# Refining a minibinder against a bacterial chemotaxis protein

The target is a chemotaxis protein from Gammaproteobacteria, or possibly one domain of it. The site is a mostly helical surface formed by stretches near the two ends of its sequence.

Target sequence: MPTGIVDALFKVGSALFDLRNALSEARQARKKTVADFLSGIAQTIETTSASLRQGIYPHGTCQELLAHADHMVKAIGDLVGETEATDLASQLKEVWQIEQLYGQLQSAAPEDKHRSLDTLDQAAGLFRATAAFVLVSP

The starting design is an 81-residue minibinder that meets this surface with its first and third helices.

Starting sequence: MEEKIIKILLEAIEDMIGILRFLMKEVDDPDEDKKEQLEEFMEEYVKAKKKRDFSIKNLIKLLEKMFELFKALYKEYEKQN

Predicted starting complex, target first:
């Protein structure tokens, strides 16, 4: 069962997968900058998942998600519009949901813990796949 | 450099396969056409890997099809949740 943070990440990631079309005529350097932004989010999610698999509260990743959210308008605001970028940033700023997930996993059966964390890794995969799509498209 | 791009695309396709399989399990009574599409994409991917004949253009097209299927499945997932 996905958690609130997983749902938020899928929502943001799904909104951003069309950036390839918005970047169709952009210079390769701009495509790389956007792809690096998306990959950074994927890395933060993977770090969160790795910490949670070890039973460790992911202290740094809450701040990383806030930093990614604060960069959203600058990174993609001209591509999706400042209002949309702001809405996506607010979805990413719901870092309290990581606290909720951590608490749930403390008492979860091993199979349920693995399923929840595998779903979180899939959210990272969405951002990674989108980054690849942006980077390699004409 | 072409080899690096192919690796990136293959990893993205693997990620999308996982995501699409997840959504397929979460959506109640998924459309039979969408099940067939996913099976077709997975077969296309396996065939390309067996031949070791990777075309960047073809991998991009496969990834595009996978994203379109993702859009449809995610829209249905949102309706049900």
């Amino acid at each position: 069962m996905p958690t609130g943070i997983v749902d938020a990440l899928f929502k943001v990631g799904s909104a951003l997968f069309d950036l390839r079309n918005a970047l169709s005529e952009a210079r390769q350097a701009r495509k790389k900058t956007v792809a690096d932004f998306l990959s950074g989010i994927a890395q933060t999610i993977e770090t969160t998942s790795a910490s949670l698999r070890q039973g460790i509260y992911p202290h740094g990743t809450c701040q990383e998600l806030l930093a990614h959210a604060d960069h959203m308008v600058k990174a993609i605001g001209d591509l999706v519009g400042e209002t949309e970028a702001t809405d996506l940033a607010s979805q990413l700023k719901e870092v309290w949901q990581i606290e909720q997930l951590y608490g749930q996993l403390q008492s979860a059966a091993p199979e349920d813990k693995h399923r929840s964390l595998d779903t979180l890794d899939q959210a990272a995969g969405l951002f990674r796949a989108t980054a690849a799509f942006v980077l390699v498209s004409p | 450099m072409e080899e690096k791009i192919i690796k990136i695309l293959l990893e993205a396709i693997e990620d999308m396969i996982g995501i699409l399989r997840f959504l397929m399990k979460e959506v109640d009574d998924p459309d039979e056409d969408k099940k067939e599409q996913l099976e077709e994409f997975m077969e296309e991917y396996v065939k390309a890997k067996k031949k070791r004949d990777f075309s960047i253009k073809n991998l991009i097209k496969l990834l595009e099809k996978m994203f379109e299927l993702f859009k449809a499945l995610y829209k249905e997932y949102e309706k049900q949740n």

None of these binders has been made or tested, so all structures and outcomes are computed predictions. Each trial mutates the current lead, the best binder so far, and is compared with it. Residues belong to the binder unless marked as the target's.

## Trial 1: lysine in place of Ile5

Ile5, in helix 1, rests against target Val136. What happens with lysine there?

Prediction: The variant is superior by the score and becomes the current lead. Lys5 still meets target Val136, so its carbon chain may do the packing while its charged tip suits the surrounding water.

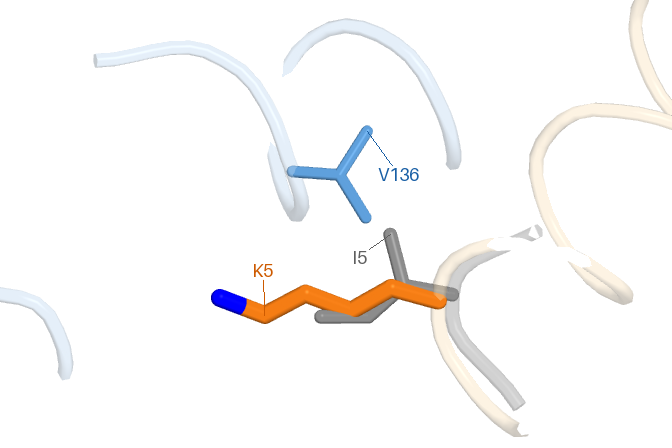
Lysine in place of Ile5 beside target Val136, with the old side chain gray, the new one orange and the target blue. In every panel, a dashed line is a polar contact in that particular model; the description keeps to bonds found in a majority of the models.

## Trial 2: glutamate in place of Lys57

Lys57, in helix 3, has no lasting contact with the target. Does reversing its charge matter?

Prediction: The two designs are about level, and the lead stands. Glutamate also stays clear of the target, which probably explains the tie.

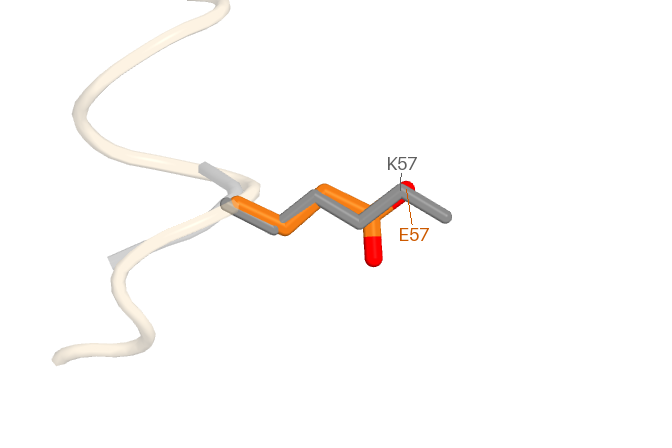
Glutamate in place of Lys57, with no target residue near enough to draw.

## Trial 3: serine in place of Ala12, leucine in place of Asp15, valine in place of Phe70

In helix 1, Ala12 touches target Ala129, while Asp15 lies on target Gly125 and forms a salt bridge with target Arg128. Phe70, in helix 3, meets target Ser14 and Leu126. How do their replacements fare?

Prediction: They come out far behind and are dropped. Ser12 and Leu15 both touch target Ala129, but the salt bridge is gone and Val70 loses hold of the target. Packing on target Phe10 and Phe17 also thins. Any of these losses could contribute.

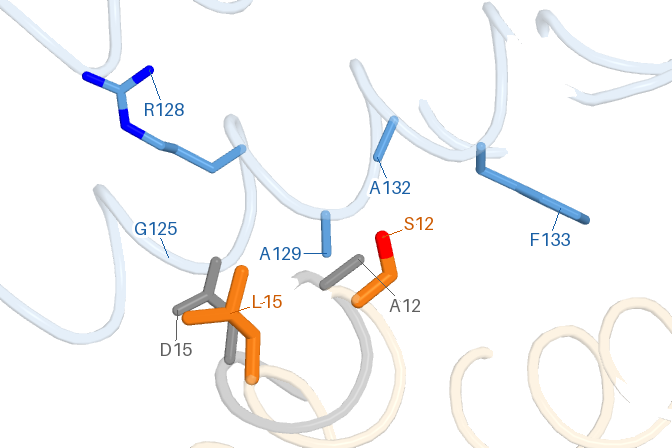
Leucine in place of Asp15 and serine in place of Ala12, near target Gly125, Arg128 and Ala129.

## Trial 4: lysine in place of Ile19

Ile19, in helix 1, sits against target Gln122 and Leu126, and its backbone hydrogen-bonds to that glutamine. What does lysine do here?

Prediction: This variant is expected to be a much weaker binder and is discarded. It cannot be placed reliably on the target, plausibly because burying a charge beside a leucine is costly.

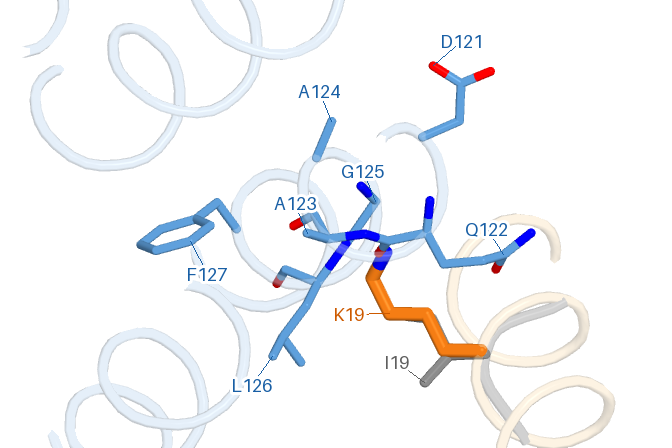
Lysine in place of Ile19, overlaid on the earlier design's pose near target Gln122, Gly125 and Leu126.

## Trial 5: arginine in place of Lys5, tyrosine in place of Ile19, alanine in place of Glu64

Lys5 contacts target Val136, Ile19 target Gln122 and Leu126, and helix 3's Glu64 target Phe133. What follows from changing all three?

Prediction: The result is far inferior by the score, so the lead stays. No dependable binding arrangement emerges. Tyrosine may be too bulky for position 19, though its effect is not isolated.

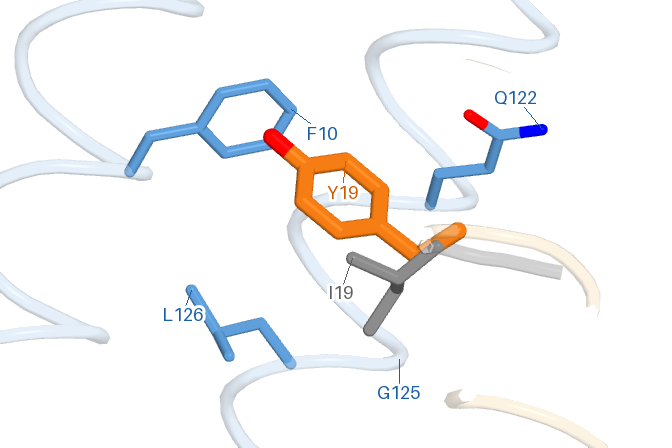
Tyrosine in place of Ile19, near target Phe10, Gln122 and Leu126.

## Trial 6: glycine in place of Ala12, glutamine in place of Glu64, methionine in place of Phe67

Ala12 meets target Ala129 and Glu64 target Phe133. Phe67, in helix 3, touches both of those and target Phe17. How does this combination compare?

Prediction: It falls behind and is set aside. Gln64 keeps its contact, but Gly12 only grazes target Ala129 and Met67 loses target Phe133. Thinner packing is a likely cause, and glycine may also loosen the helix.

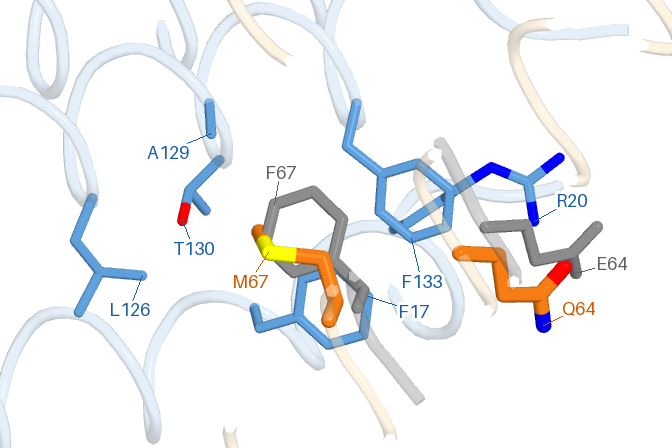
Methionine in place of Phe67 and glutamine in place of Glu64, near target Phe17, Ala129 and Phe133.

## Trial 7: asparagine in place of Gly18, histidine in place of Phe22, phenylalanine in place of Leu23

Along helix 1, Gly18 brushes target Gln122, Phe22 lies against target Phe10 and Thr119, and Leu23 has no regular partner. What do these mutations bring?

Prediction: The variant comes out ahead, and all three join the lead. Asn18 still only brushes target Gln122, His22 meets target Thr119 and Gln122, and Phe23 takes over target Phe10. Matching polar with polar and aromatic with aromatic may explain the gain.

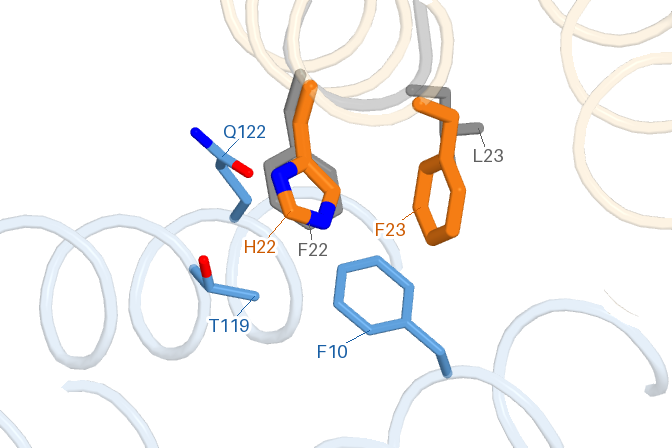
Histidine in place of Phe22 and phenylalanine in place of Leu23, near target Phe10, Thr119 and Gln122.

## Trial 8: tryptophan in place of Tyr77

Tyr77, late in helix 3, just reaches target Asp7. Does a larger ring make a difference?

Prediction: The score hardly moves, and the lead is unchanged. Trp77 finds no steady partner. New helix 1 hydrogen bonds to target Thr119 and Gln122 may offset helix 3 packing lost at target Ser14 and Phe17.

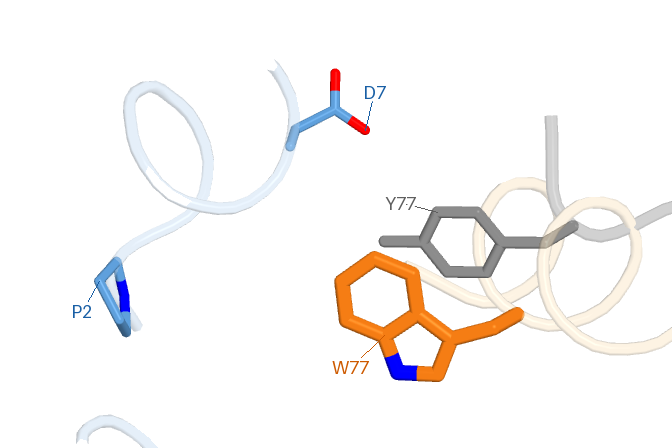
Tryptophan in place of Tyr77, near target Pro2 and Asp7.

## Trial 9: leucine in place of Phe23

Phe23 leans on target Phe10. What if the original leucine returns?

Prediction: A weaker binder is expected, so Phe23 stays. Leu23 fails to hold the contact, and this single mutation suggests that the aromatic pairing matters in its own right.

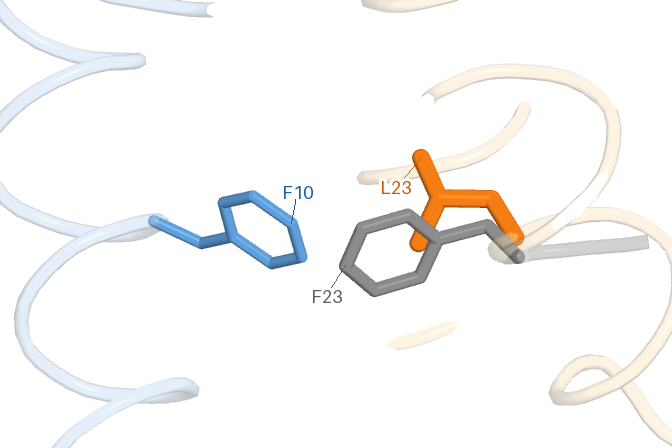
Leucine in place of Phe23, beside target Phe10.

## Trial 10: phenylalanine in place of Asp15, methionine in place of Phe70, tryptophan in place of Tyr74

Asp15 pairs with target Arg128, and Phe70 touches target Ser14 and Leu126. Tyr74, one turn along helix 3, covers target Phe10, Lys11 and Ser14. Where does this trio land?

Prediction: It roughly ties and is not kept. Phe15 lies on target Gly125 and Arg128, Met70 on target Leu126, and Trp74 on target Asp7 and Phe10. Salt bridges to target Arg128 and Asp18 disappear, perhaps balanced by the new packing and added His22 contacts.

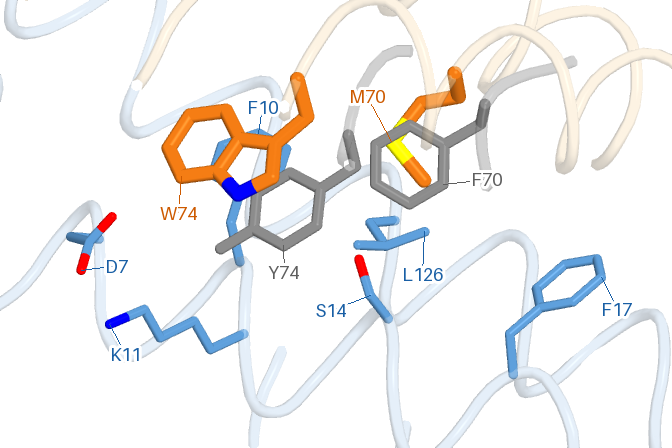
Tryptophan in place of Tyr74 and methionine in place of Phe70, near target Asp7, Phe10 and Leu126.

## Trial 11: leucine in place of Ile60

Ile60, in helix 3, contacts target Phe133. How does its isomer compare?

Prediction: Leucine is superior by the score and is carried forward. It reaches both Phe133 and Val136 of the target, suggesting that its branching suits this nonpolar patch. Elsewhere, Met16 gains target Leu126 and Phe70 gains target Phe10, which may also help.

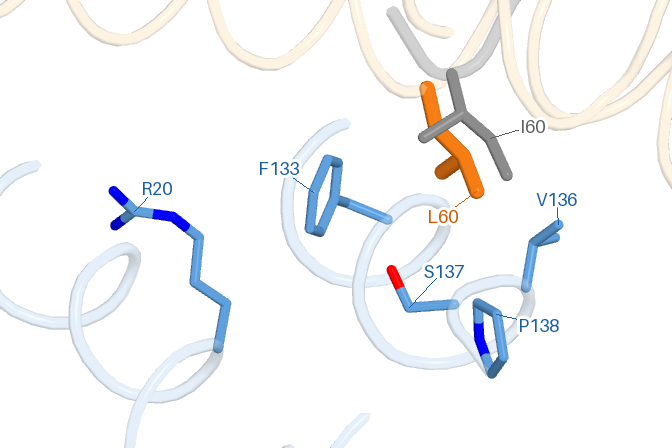
Leucine in place of Ile60, near target Phe133 and Val136.

## Trial 12: valine in place of Ile19, phenylalanine in place of Tyr74, tryptophan in place of Tyr77

Ile19 now touches target Phe10, Gln122 and Leu126. Both tyrosines hydrogen-bond to target Asp7, and Tyr74 also meets target Phe10 and Lys11. What is the joint effect of replacing them?

Prediction: This design is expected to be a stronger binder and becomes the current lead. Val19 engages target Gln122 through packing and a backbone hydrogen bond, Phe74 covers target Asp7, Phe10 and Lys11, and Trp77 skims target Asp7 and Thr119. Ile8 gains target Val136 as Leu60 loses it. The tyrosine hydrogen bonds seem dispensable, but the contacts single out no cause for the gain.

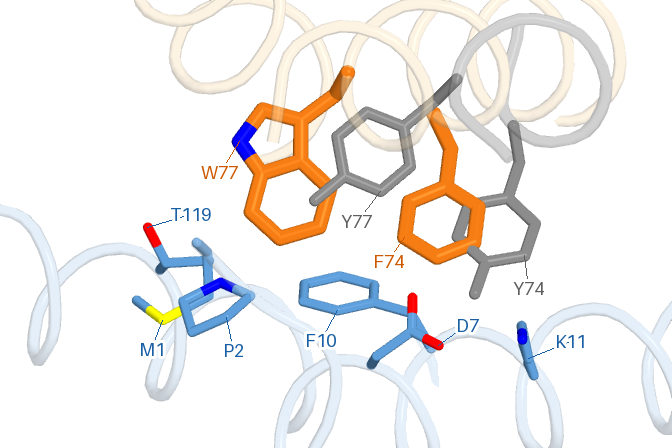
Phenylalanine in place of Tyr74 and tryptophan in place of Tyr77, near target Asp7, Phe10 and Lys11.

## Trial 13: glutamate in place of Asp15, leucine in place of Phe67, glycine in place of Lys71

Asp15 and helix 3's Lys71 form salt bridges with target Arg128 and Asp18, respectively. Phe67 spans target Phe17, Leu126 and Ala129. How does the design respond?

Prediction: It comes out behind, leaving the lead intact. Glu15 keeps only target Gly125, Gly71 has no stable contact, and Leu67 meets target Phe17 and Phe133. Losing both bridges and an aromatic ring probably outweighs a new bridge from Glu68 to target Arg20.

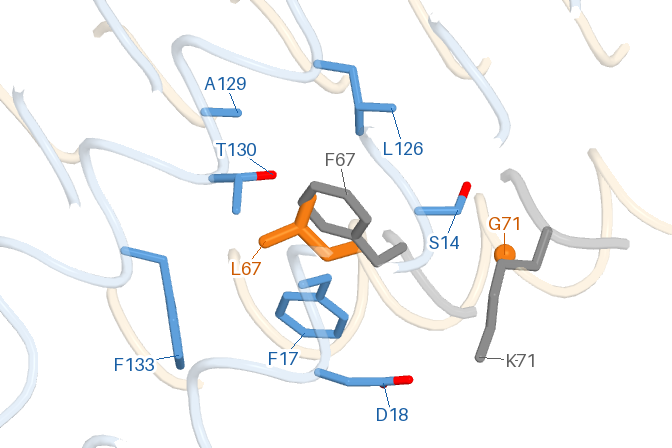
Leucine in place of Phe67 and glycine in place of Lys71, near target Phe17, Asp18 and Phe133.

## Trial 14: isoleucine in place of Trp77, histidine in place of Glu78, isoleucine in place of Asn81

Trp77 skims target Asp7 and Thr119, and the terminal Asn81 target Met1 and Pro2. Glu78, in helix 3, pairs with target Lys11 near the like-charged target Asp7. What comes of remodelling this end?

Prediction: The variant is inferior by the score and is dropped. Both isoleucines touch target Met1, and His78 hydrogen-bonds to target Asp7. Packing on a possibly mobile chain end may not repay the lost salt bridge.

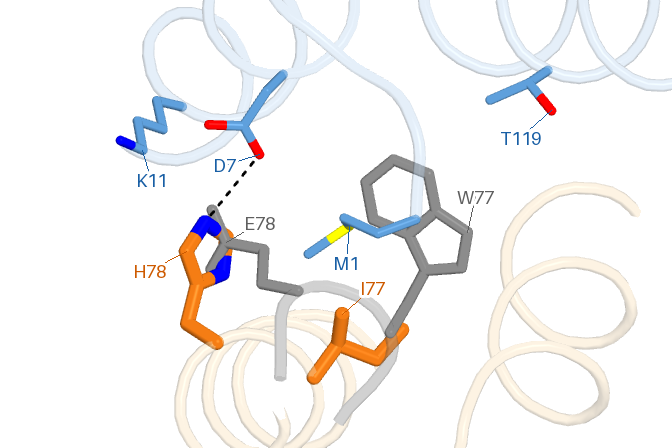
Histidine in place of Glu78 and isoleucine in place of Trp77, near target Met1, Asp7 and Lys11.

## Trial 15: tryptophan in place of Phe67

Phe67 sits among target Phe17, Leu126 and Ala129. How does a bigger aromatic fare?

Prediction: Binding is expected to weaken, so phenylalanine remains. Trp67 trades target Ala129 for target Ser14, suggesting that the wider ring fits this nonpolar spot less well.

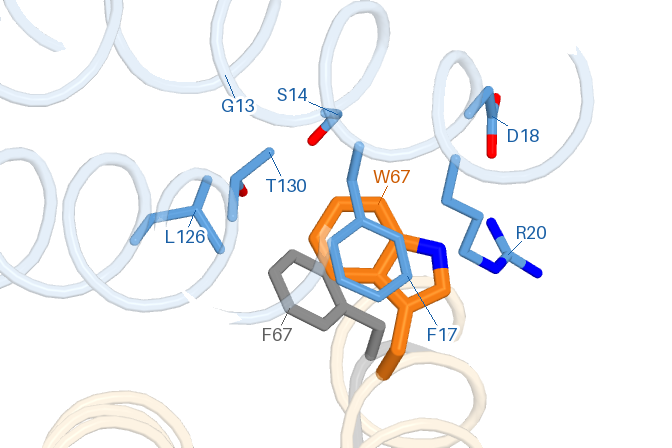
Tryptophan in place of Phe67, near target Ser14, Phe17 and Leu126.

## Trial 16: asparagine in place of Leu60, alanine in place of Glu64, leucine in place of Phe70

Leu60 and Glu64 share target Phe133, Glu64 also bridges to target Arg20, and Phe70 meets target Phe10 and Leu126. What do these helix 3 mutations do?

Prediction: They finish behind the lead and are not adopted. Asn60 hydrogen-bonds to target Arg20 and the backbone of target Val136, Ala64 keeps only target Phe133, and Leu70 shifts to target Phe17. The new bonds apparently cannot replace the lost packing and salt bridge.

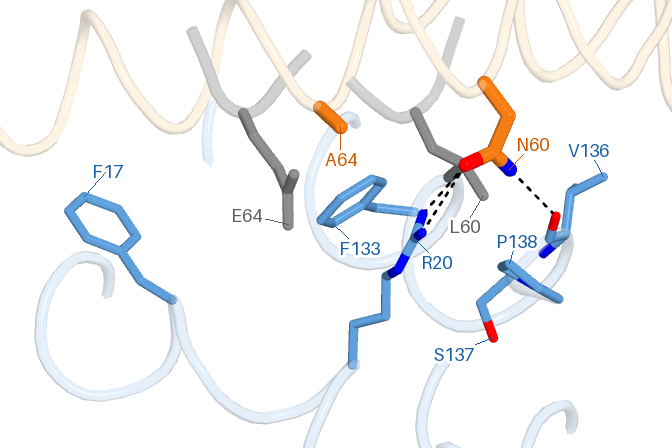
Asparagine in place of Leu60 and alanine in place of Glu64, near target Arg20, Phe133 and Val136.

## Trial 17: glycine in place of Ala12, asparagine in place of Asp15, tyrosine in place of Phe67

Ala12 touches target Ala129, Asp15 target Gly125 and Arg128, and Phe67 target Phe17, Leu126 and Ala129. How does this set perform?

Prediction: It is about even by the score, and the lead holds. Gly12 makes only faint contact and Asn15 lacks the salt bridge, but Tyr67 hydrogen-bonds to target Ser14 and Asp18, which may compensate.

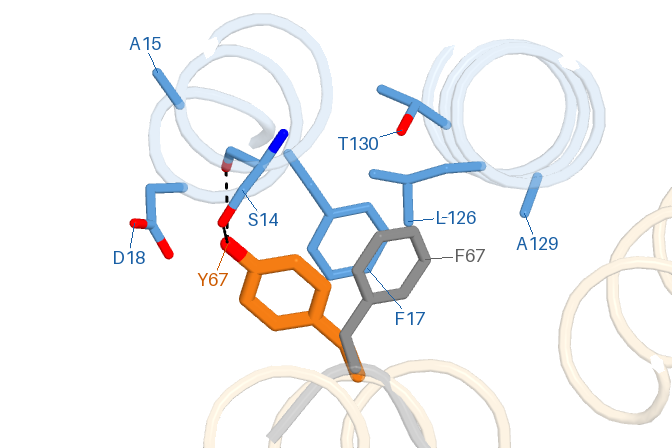
Tyrosine in place of Phe67, near target Ser14, Phe17 and Asp18.

## Trial 18: valine in place of Glu64, methionine in place of Phe70, tryptophan in place of Phe74

Glu64 engages target Arg20 and Phe133, Phe70 target Phe10 and Leu126, and Phe74 target Asp7, Phe10 and Lys11. What results from exchanging them?

Prediction: The variant is expected to be a weaker binder and is set aside. Met70 and Trp74 keep the same partners, with a new hydrogen bond from Trp74 to target Asp7. Val64, however, gives up the salt bridge to target Arg20, one possible cause.

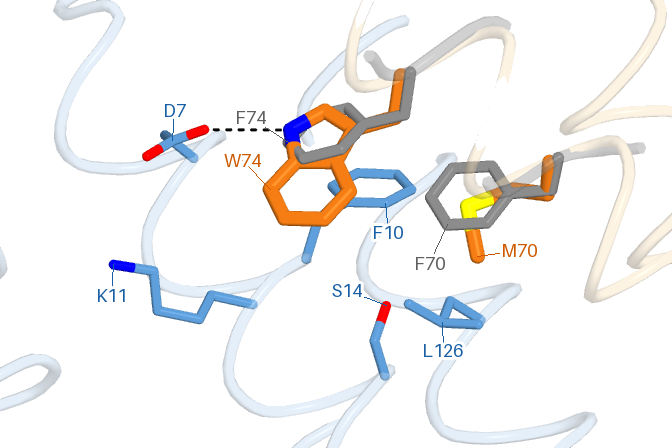
Tryptophan in place of Phe74 and methionine in place of Phe70, near target Asp7, Phe10 and Leu126.

## Trial 19: alanine in place of Val19, leucine in place of Trp77, valine in place of Asn81

Val19 rests on target Gln122, while Trp77 and Asn81 touch the target only lightly. How do these aliphatic replacements compare?

Prediction: They are inferior by the score and are not kept. Ala19 retains the backbone hydrogen bond but loses its packing, and Phe74 loses target Lys11. Leu77 and Val81 meet target Met1, which again seems a poor exchange.

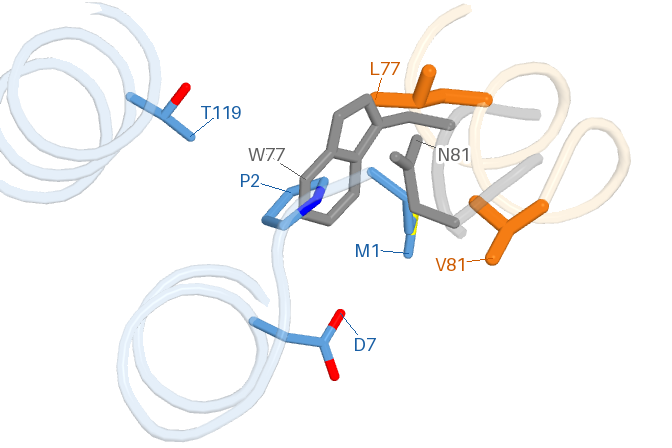
Leucine in place of Trp77 and valine in place of Asn81, near target Met1, Pro2 and Asp7.

## The final design

The best design is the one from trial 12, which comes out far ahead of the start in the prediction. It carries Lys5, Asn18, Val19, His22, Phe23, Leu60, Phe74 and Trp77.

Final sequence: MEEKKIKILLEAIEDMINVLRHFMKEVDDPDEDKKEQLEEFMEEYVKAKKKRDFSIKNLLKLLEKMFELFKALFKEWEKQN

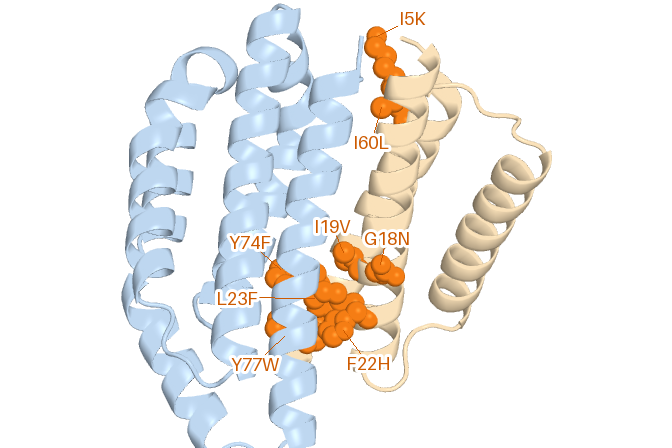
The final complex, with the target pale blue, the binder pale orange and side chains that differ from the start as orange spheres.

## What does this target want from a binder?

The predictions favor a nonpolar core. Phe23, Phe70 and Phe74 gather around target Phe10, while Phe67 spans target Phe17, Leu126 and Ala129. Ala12 and Met16 also cover target Ala129, Leu60 and Leu63 meet target Phe133, and Ile8 and Leu9 meet target Val136. Position 19 suits a branched nonpolar residue, valine or isoleucine. Single mutations directly support Phe23, Leu60 and, at the edge, Lys5.

Around the core, they favor complementary polar side chains: His22 by target Thr119 and Gln122, and Asp15, Glu64, Lys71 and Glu78 opposite target Arg128, Arg20, Asp18 and Lys11, respectively. None of these salt bridges is tested alone, and some can be lost without a net penalty when other contacts form.

The clearest things to avoid are lysine at 19, leucine at 23 and tryptophan at 67. With less certainty, combined mutations argue against tyrosine or alanine at 19, nonaromatic residues at 67, valine or leucine at 70, and giving up established contacts to reach target Met1.